Mutating a minibinder against a DUF1801 protein

The surface covered by the binder consisted mostly of loops and strands, with exposed tyrosines among lysines and arginines. It belonged to a DUF1801 domain-containing protein from Anaerolineae. A 64-residue minibinder lay across it, using mainly its first helix, its first strand and the loop between them.

Target sequence: MSEKTQEVDEYLENLAPERQAALAKLRSLVFEVTPDAVETMKYRMPTYEYGDGVLCAFASQKHYMSLYMDTDIVEKHREELTGLSIGKSCIRFKKMDQLPLDTIKRMLEETAQMRRSAV

Starting binder: PPVYTEEEVEQFWDLVDELNDEVEEEGLGEEAYAEVFLDEDGMYVIDPRTGRRYTFADFQRLPA

Structure prediction before any mutation:
């Protein structure tokens, strides 16, 4: 049963309003793409699992908000994420309007397919 | 995947904050921020300035 958890609700409620809104939007996007995703609080971060692995995790960190995704998926879409601070698995942003949500949605869809079809 | 205590996770994020504070103080741009990884090997960070990898075992055996 894939449901929003109280632990993540409390995590979001303790954030400044702008960050709360941004991460709540990402949370909603995860469930839009993968209704069966399992939401937990791992490593003090909202973490989403599906199939045989992690779809993503996100956090409010001291200097930025971050979205963590599969390294191969991040690399595949790197050119679509220009203007952001992007590591190998981390997409860093300070405001929600910096994220190209249609690209993020596609990345989540591809990750979900990978987790469903893994050999 | 490893199970970490709350203290271990807190120490890990403190390290990430410390590394990133150094990046800010040195004016190095955001591409120098610590790289956090969450995979089947657990949680670890790579400092892109040096290439050094930090794991919880490194904290337990070596001074920071």
């Amino acid at each position: 049963m894939s449901e929003k958890t109280q632990e993540v609700d409390e995590y979001l409620e303790n954030l400044a309003p702008e960050r709360q809104a941004a991460l709540a939007k990402l949370r909603s996007l995860v469930f839009e793409v993968t209704p069966d995703a399992v939401e937990t609080m791992k490593y003090r971060m909202p973490t989403y699992e599906y199939g045989d692995g992690v779809l993503c995790a996100f956090a409010s960190q001291k200097h930025y908000m971050s979205l963590y995704m599969d390294t191969d998926i991040v690399e595949k879409h790197r050119e679509e994420l220009t203007g952001l601070s992007i590591g190998k698995s981390c997409i860093r942003f300070k405001k929600m309007d910096q994220l190209p949500l249609d690209t993020i949605k596609r990345m989540l869809e591809e990750t979900a397919q990978m987790r469903r079809s893994a050999v | 995947p490893p199970v970490y205590t709350e203290e271990e996770v807190e120490q890990f994020w403190d390290l990430v904050d410390e590394l990133n504070d150094e990046v800010e103080e040195e004016g190095l741009g955001e591409e120098a921020y610590a790289e956090v990884f969450l995979d089947e090997d657990g949680m670890y960070v790579i400092d892109p300035r040096t290439g050094r990898r930090y794991t919880f075992a490194d904290f337990q055996r070596l001074p920071a």

Every structure and binding effect described here was computed, not measured. Each trial mutated the template, meaning the best binder so far, and was judged against it.

Trial 1. Changing glutamate 24 to isoleucine, glutamate 35 to aspartate and leucine 38 to valine was predicted to leave the binder sticking about as tightly as before. Binder Ile24 still lay against target His63, and Val38 against target Tyr43 and Met45. Binder Asp35 kept the hydrogen bond to the target's Lys88 backbone but lost touch with Gly87. The starting design remained the template.

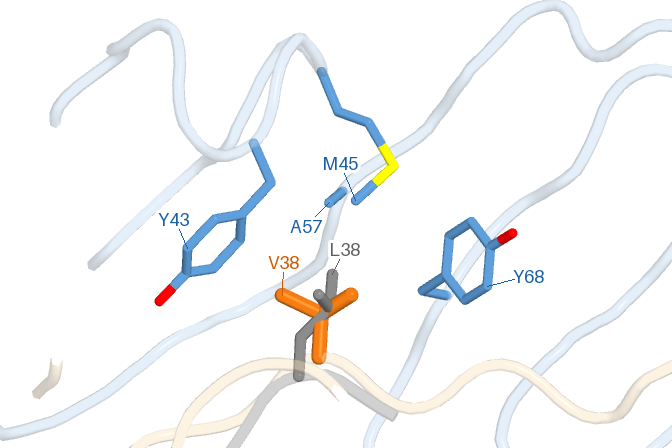
Leucine 38 to valine near target Tyr43 and Met45, with the old side chain gray, the new one orange and target residues blue. These views use one predicted model apiece and draw its polar contacts as dashes; the text counts only contacts that most of the models share.

Trial 2. The binder was altered by tryptophan 13 to glutamate, glutamate 30 to histidine and methionine 43 to phenylalanine. Its predicted grip loosened greatly, and no reliable pose emerged. In the binder's first helix, Trp13 had hydrogen-bonded to the target's Tyr43 backbone and covered Met45 and Gln61. A small charged side chain would probably replace that broad ring poorly, though the other mutations may have contributed.

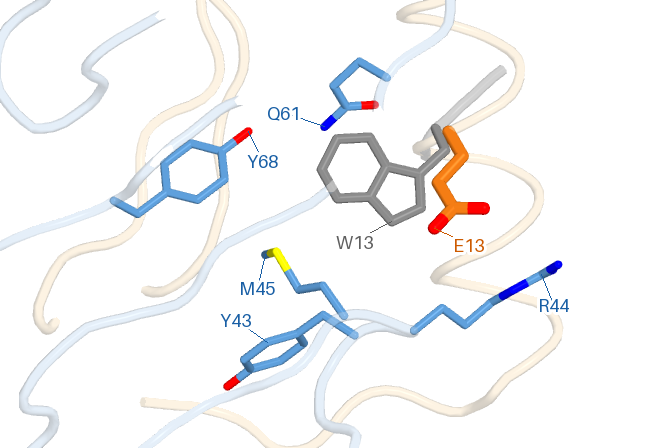
Tryptophan 13 to glutamate, with target Tyr43, Met45 and Gln61.

Trial 3. With aspartate 21 to glutamine, glutamate 30 to aspartate and phenylalanine 37 to tyrosine installed, the binder was predicted to be inferior, and its placement was uncertain. Binder Asp21 and Glu30 had formed salt bridges with target Lys62 and Lys94, respectively. Neutralizing one acid and shortening the other may have weakened both pairings.

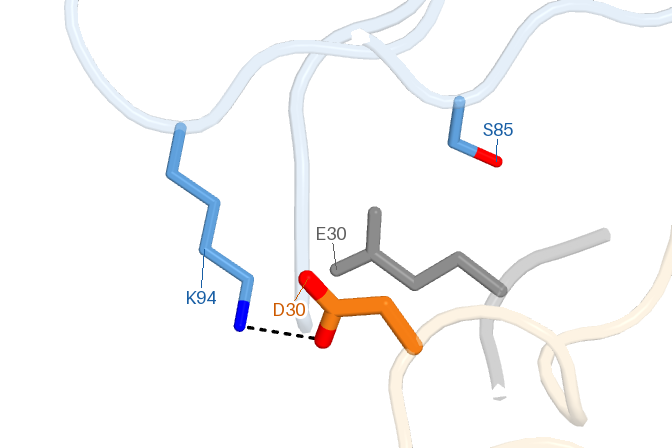
Glutamate 30 to aspartate, with target Ser85 and Lys94.

Trial 4. Put simply, asparagine 20 to aspartate, leucine 38 to valine and glutamate 40 to leucine made the modelled binder stick more tightly. Binder Asp20 kept the helix's hydrogen bond to target Tyr64 and now also leaned against it; a carboxylate is a good partner for a tyrosine hydroxyl. Binder Val38 gave up target Met45, Trp13 reached target Arg44, and Leu40 made no lasting contact. Credit could not be divided, and all three mutations entered the template.

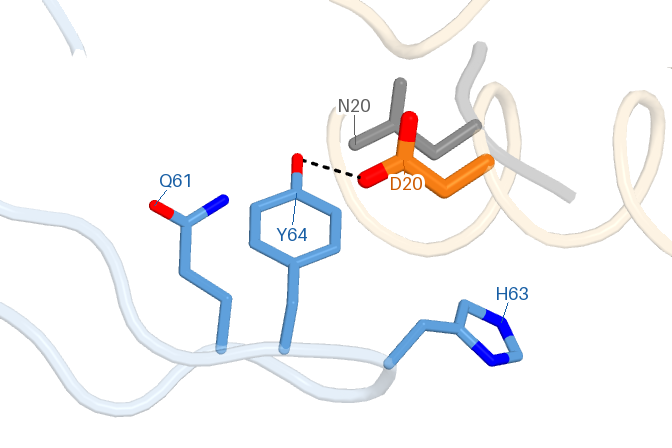
Asparagine 20 to aspartate, with target His63 and Tyr64.

Trial 5. Aspartate 21 to tyrosine, alanine 34 to aspartate and methionine 43 to tyrosine were introduced. The computed grip was much looser, with no dependable pose. Binder Asp21 had paired with target Lys62 and His63, and tyrosine lacked its charge. Binder Ala34 had bonded to target Arg92 through its backbone, so a new acid there was no guarantee of a salt bridge.

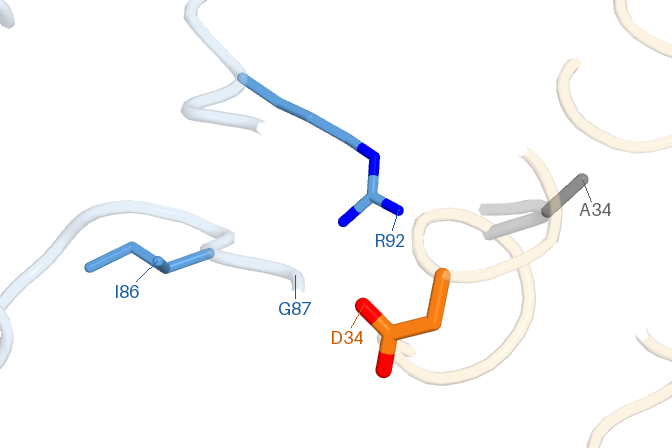
Alanine 34 to aspartate, overlaid on the template's pose near target Gly87 and Arg92.

Trial 6. Carrying phenylalanine 12 to leucine, aspartate 17 to glutamine, glutamate 24 to isoleucine and glutamate 35 to aspartate, the binder was expected to be superior. Binder Gln17, Ile24 and Asp35 kept their predecessors' contacts, and Leu12 had no stable partner. The changes lay elsewhere: binder Trp13 traded target Arg44 for Tyr68, Phe37 reached target Thr71, and the Asp39 backbone bonded to target Tyr43. The binder may have settled slightly differently. This variant became the template.

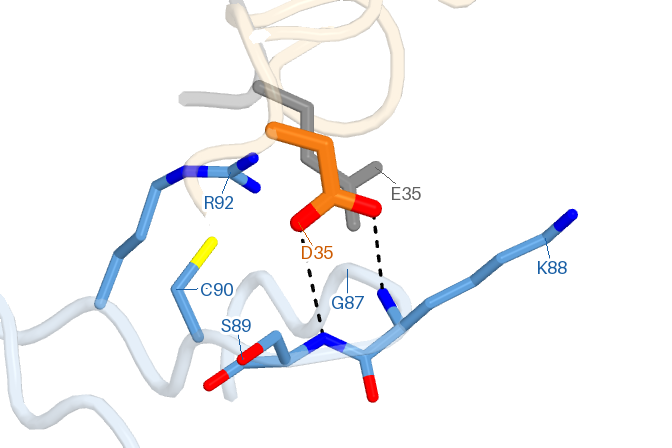
Glutamate 35 to aspartate, with target Gly87, Lys88 and Ser89.

Trial 7. Together, valine 3 to asparagine, glycine 29 to serine and methionine 43 to leucine were predicted to make the binder stick more tightly. Binder Leu43, in the second strand, rested on target Tyr43 as methionine had, while the two loop mutations made no persistent contact. Binder Val38 gained target Tyr68, and Glu30 stopped packing against target Ser85. These small shifts did not clearly explain the gain. All three mutations were carried forward.

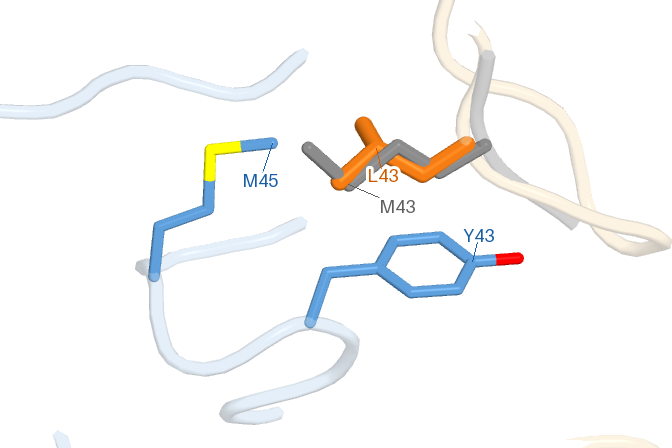
Methionine 43 to leucine, with target Tyr43 and Met45.

Trial 8. The binder received glutamate 10 to histidine, tryptophan 13 to tyrosine and phenylalanine 56 to threonine. Its modelled grip loosened. Binder Tyr13 preserved the hydrogen bond to the target's Tyr43 backbone and the contact with Met45, but missed Gln61 and Tyr68. Binder Thr56 lost target Tyr43, and His10 replaced a salt bridge to target Arg44 with a hydrogen bond. Reduced aromatic coverage plausibly outweighed the contacts gained along the binder's first strand.

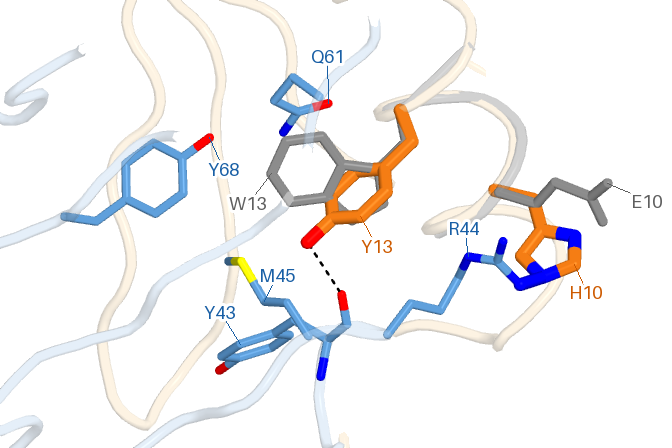
Tryptophan 13 to tyrosine and glutamate 10 to histidine, with target Tyr43, Arg44, Gln61 and Tyr68.

Trial 9. With glutamate 30 to histidine, glutamate 31 to tyrosine, leucine 40 to phenylalanine and phenylalanine 56 to leucine in place, the binder was computed to be far inferior and could not be placed reliably. In this template, binder Leu40 nestled against target Glu49, Gly53 and Val54, where a rigid ring might not fit. Binder His30 also lacked the negative charge that had paired with target Lys94.

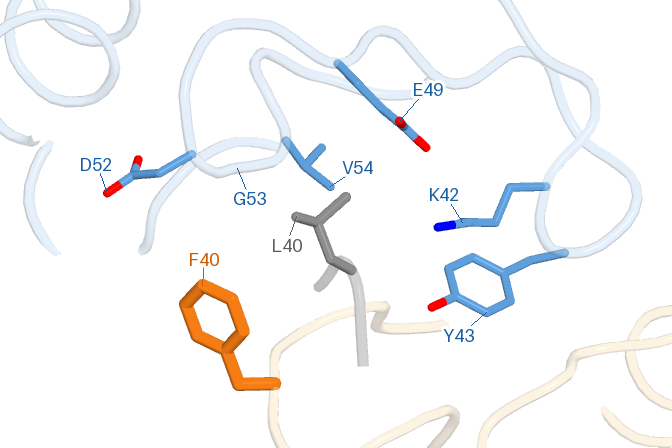
Leucine 40 to phenylalanine, overlaid on the template's pose near target Glu49, Gly53 and Val54.

Trial 10. Tyrosine 4 to serine, aspartate 20 to phenylalanine, phenylalanine 37 to leucine and aspartate 39 to serine made the binder stick far less tightly in the prediction, leaving its position unresolved. Binder Phe20 could not supply the side-chain hydrogen bond to target Tyr64. The binder also lost the rings that had covered target Tyr43 (from Tyr4) and Lys88 and Ser89 (from Phe37). Any of these losses might have mattered.

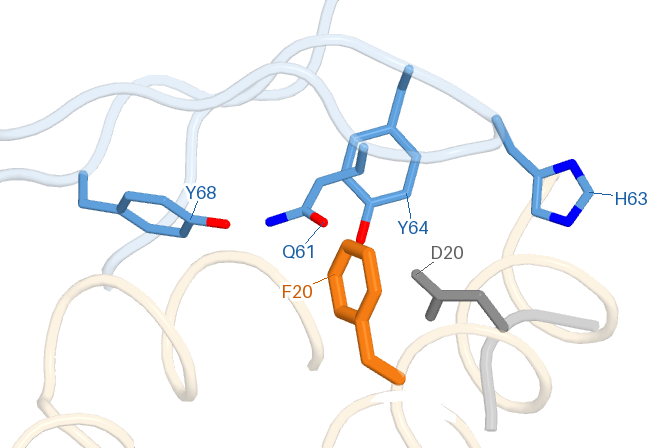
Aspartate 20 to phenylalanine, overlaid on the template's pose near target His63 and Tyr64.

Trial 11. The binder was altered by glutamate 8 to glutamine, glutamate 10 to isoleucine and aspartate 39 to glutamate. Its predicted grip tightened. Binder Ile10 lay against target Arg44 while binder Glu6 took over the salt bridge, so the arginine apparently had both a nonpolar neighbor and a counter-charge. Binder Glu39 kept the backbone bond to target Tyr43, and Gln8 made no regular contact. Binder Val36 and Val38 gained contacts with target Ser89 and Val54, respectively. This became the template.

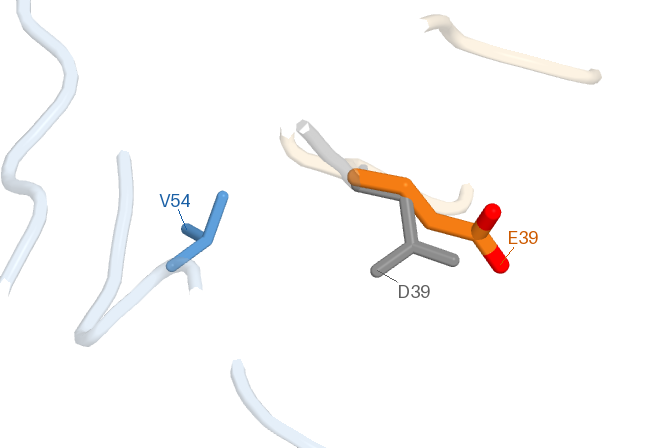
Aspartate 39 to glutamate, with target Val54.

Trial 12. Once tyrosine 4 to glutamine, glutamate 6 to histidine, aspartate 21 to glutamine and tyrosine 33 to asparagine were installed, the binder was expected to be much poorer, with no trustworthy pose. The mutations removed the acids facing target Arg44 and Lys62, along with rings lying on target Tyr43, Tyr64 and Arg92. Charge pairing and packing probably both suffered.

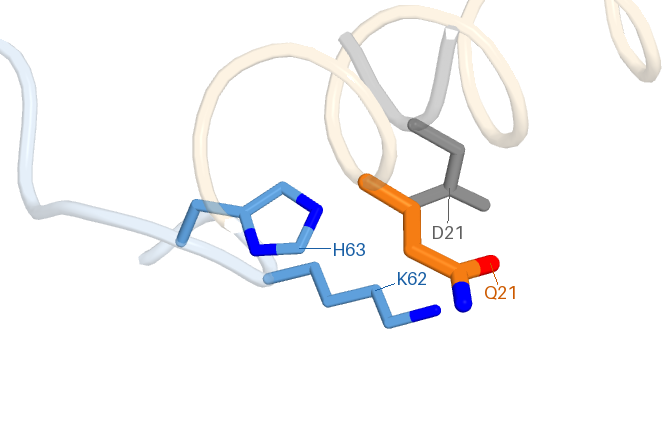
Aspartate 21 to glutamine, overlaid on the template's pose near target Lys62 and His63.

Trial 13. Put simply, glutamate 6 to lysine, tryptophan 13 to asparagine and tyrosine 33 to tryptophan were predicted to make the binder stick much less tightly. Binder Lys6 lost target Arg44, as like charges would suggest, and Asn13 merely grazed that arginine, giving up all of tryptophan's contacts. Binder Trp33 kept the old contacts and added target His63, so the damage more likely came from positions 6 and 13.

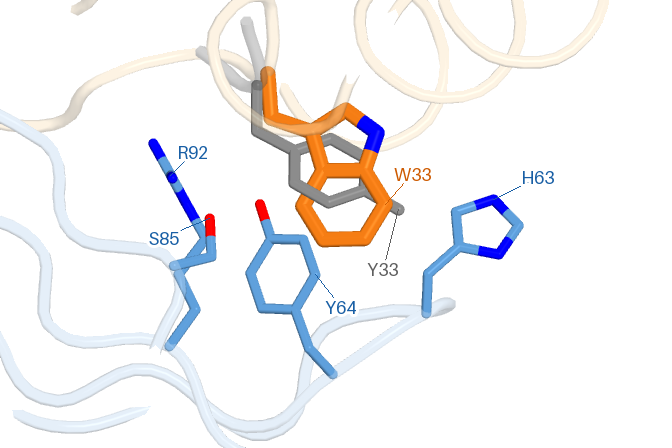
Tyrosine 33 to tryptophan, with target His63, Tyr64 and Arg92.

Trial 14. Glutamine 17 to histidine, glutamate 31 to leucine and aspartate 35 to alanine were introduced. The computed grip weakened sharply, and the pose was doubtful. Binder Asp35 had hydrogen-bonded to the target backbone at Lys88 and Ser89, which alanine's methyl group cannot do. That seemed the likeliest cause, although binder Gln17 had touched target Lys62 and Glu31 had brushed target Ser85 and Arg92.

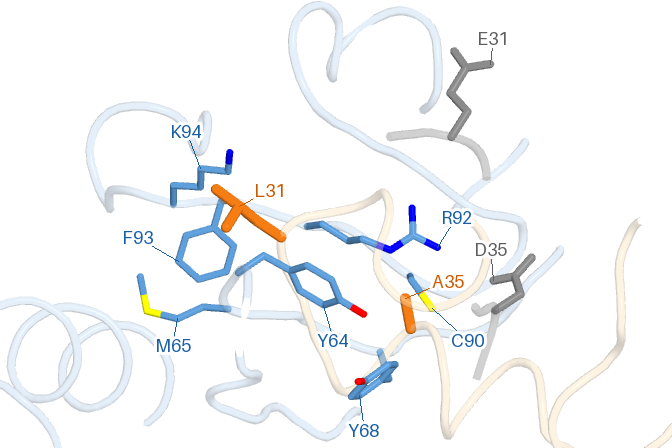
Aspartate 35 to alanine and glutamate 31 to leucine, overlaid on the template's pose near target Tyr64, Cys90 and Arg92.

Trial 15. Bearing tyrosine 33 to isoleucine, aspartate 35 to arginine and phenylalanine 37 to methionine, the binder was modelled as far inferior, without a credible pose. Binder Arg35 put a positive charge where an acid had accepted hydrogen bonds, beside target Lys88. Losing the binder's rings at 33 and 37 may also have thinned the packing on either side.

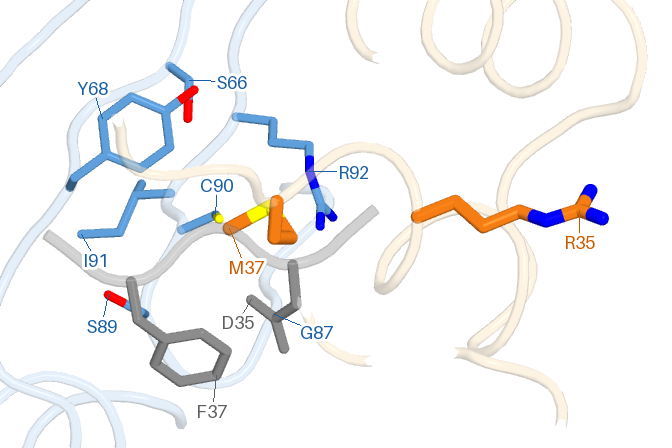
Phenylalanine 37 to methionine and aspartate 35 to arginine, overlaid on the template's pose near target Gly87, Ser89 and Arg92.

Trial 16. Alanine 34 to tryptophan, glycine 42 to isoleucine and leucine 43 to glutamine left the binder sticking far less tightly by computation, with its placement unclear. Binder Ala34 and Gly42 had made backbone hydrogen bonds to target Arg92 and Tyr43, respectively, and bulky side chains may have prevented such close approach. Binder Gln43 also made a nonpolar contact site polar.

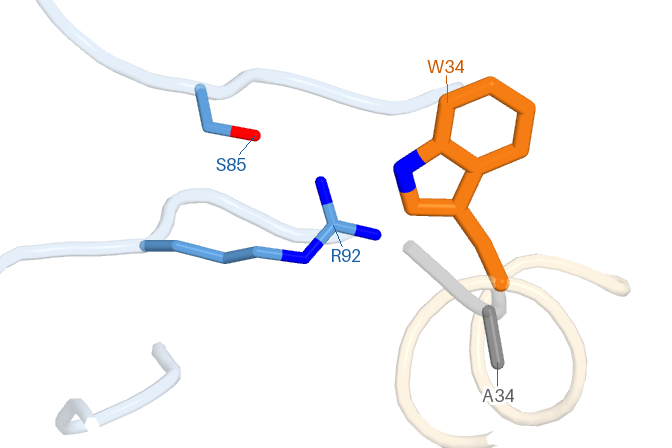
Alanine 34 to tryptophan, with target Ser85 and Arg92.

Trial 17. The binder took on isoleucine 24 to threonine, valine 36 to asparagine and glutamate 39 to glutamine. Its expected grip slackened greatly, and no convincing pose was found. Binder Val36 had rested on target Tyr68 and bonded through its backbone to Ser89. Asparagine, being polar and less inclined to form strands, might have disturbed both contacts, though it was never tested alone.

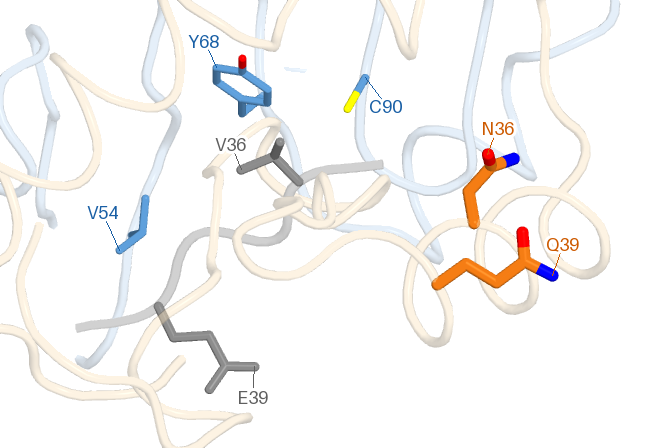
Glutamate 39 to glutamine and valine 36 to asparagine, overlaid on the template's pose near target Val54, Tyr68 and Cys90.

Trial 18. With aspartate 21 to glutamine, valine 36 to leucine and valine 38 to tryptophan installed, the binder was predicted to be far worse, and its pose was unreliable. Binder Val38 had sat among target Tyr43, Met45, Val54, Ala57 and Tyr68. That pocket had accepted leucine, but tryptophan was probably too large. Removing the charge facing target Lys62 offered another explanation.

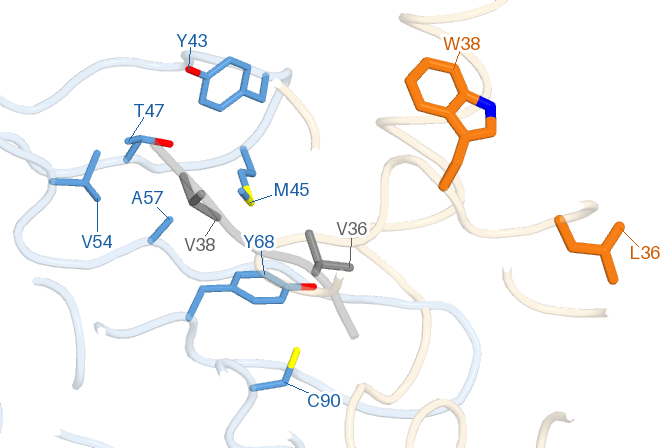
Valine 38 to tryptophan and valine 36 to leucine, overlaid on the template's pose near target Met45, Val54, Ala57 and Tyr68.

The best design was the template from trial 11, combining the mutations of trials 4, 6, 7 and 11. It was predicted to bind far better than the starting design, with a confidently modelled interface.

Final binder: PPNYTEEQVIQLWDLVQELDDEVIEEGLSEEAYADVFVELDGLYVIDPRTGRRYTFADFQRLPA

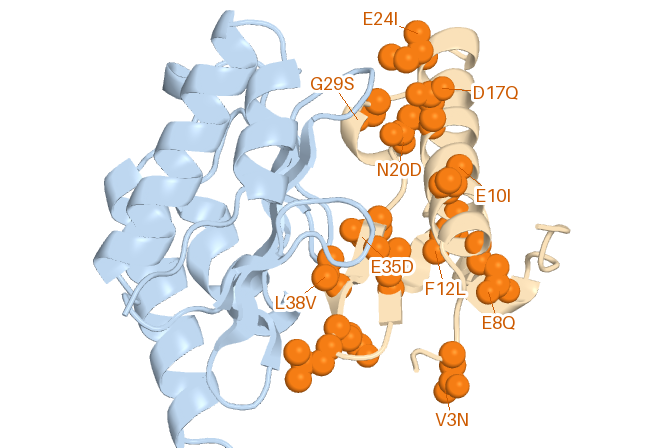
The final complex, with the target pale blue, the binder pale orange and side chains that differ from the start as orange spheres.

Because mutations always came in groups, what this target wanted could only be inferred. The predictions favored a nonpolar center: tryptophan at binder position 13, compact valines at 36 and 38 against target Tyr68, and leucine at 40. They also favored aromatic rings at binder positions 4 and 56 and leucine at 43 around target Tyr43, with further rings at 33 and 37.

Around that center, the predictions favored acids at binder positions 6, 21 and 30, facing target Arg44, Lys62 and Lys94. Aspartates at binder positions 20 and 35 supplied hydrogen bonds to target Tyr64 and the Lys88–Ser89 backbone. The changes to avoid, by the same predictions, were shrinking binder Trp13, removing or reversing those charges, making Val36 polar, and adding bulk at binder positions 34, 38, 40 or 42.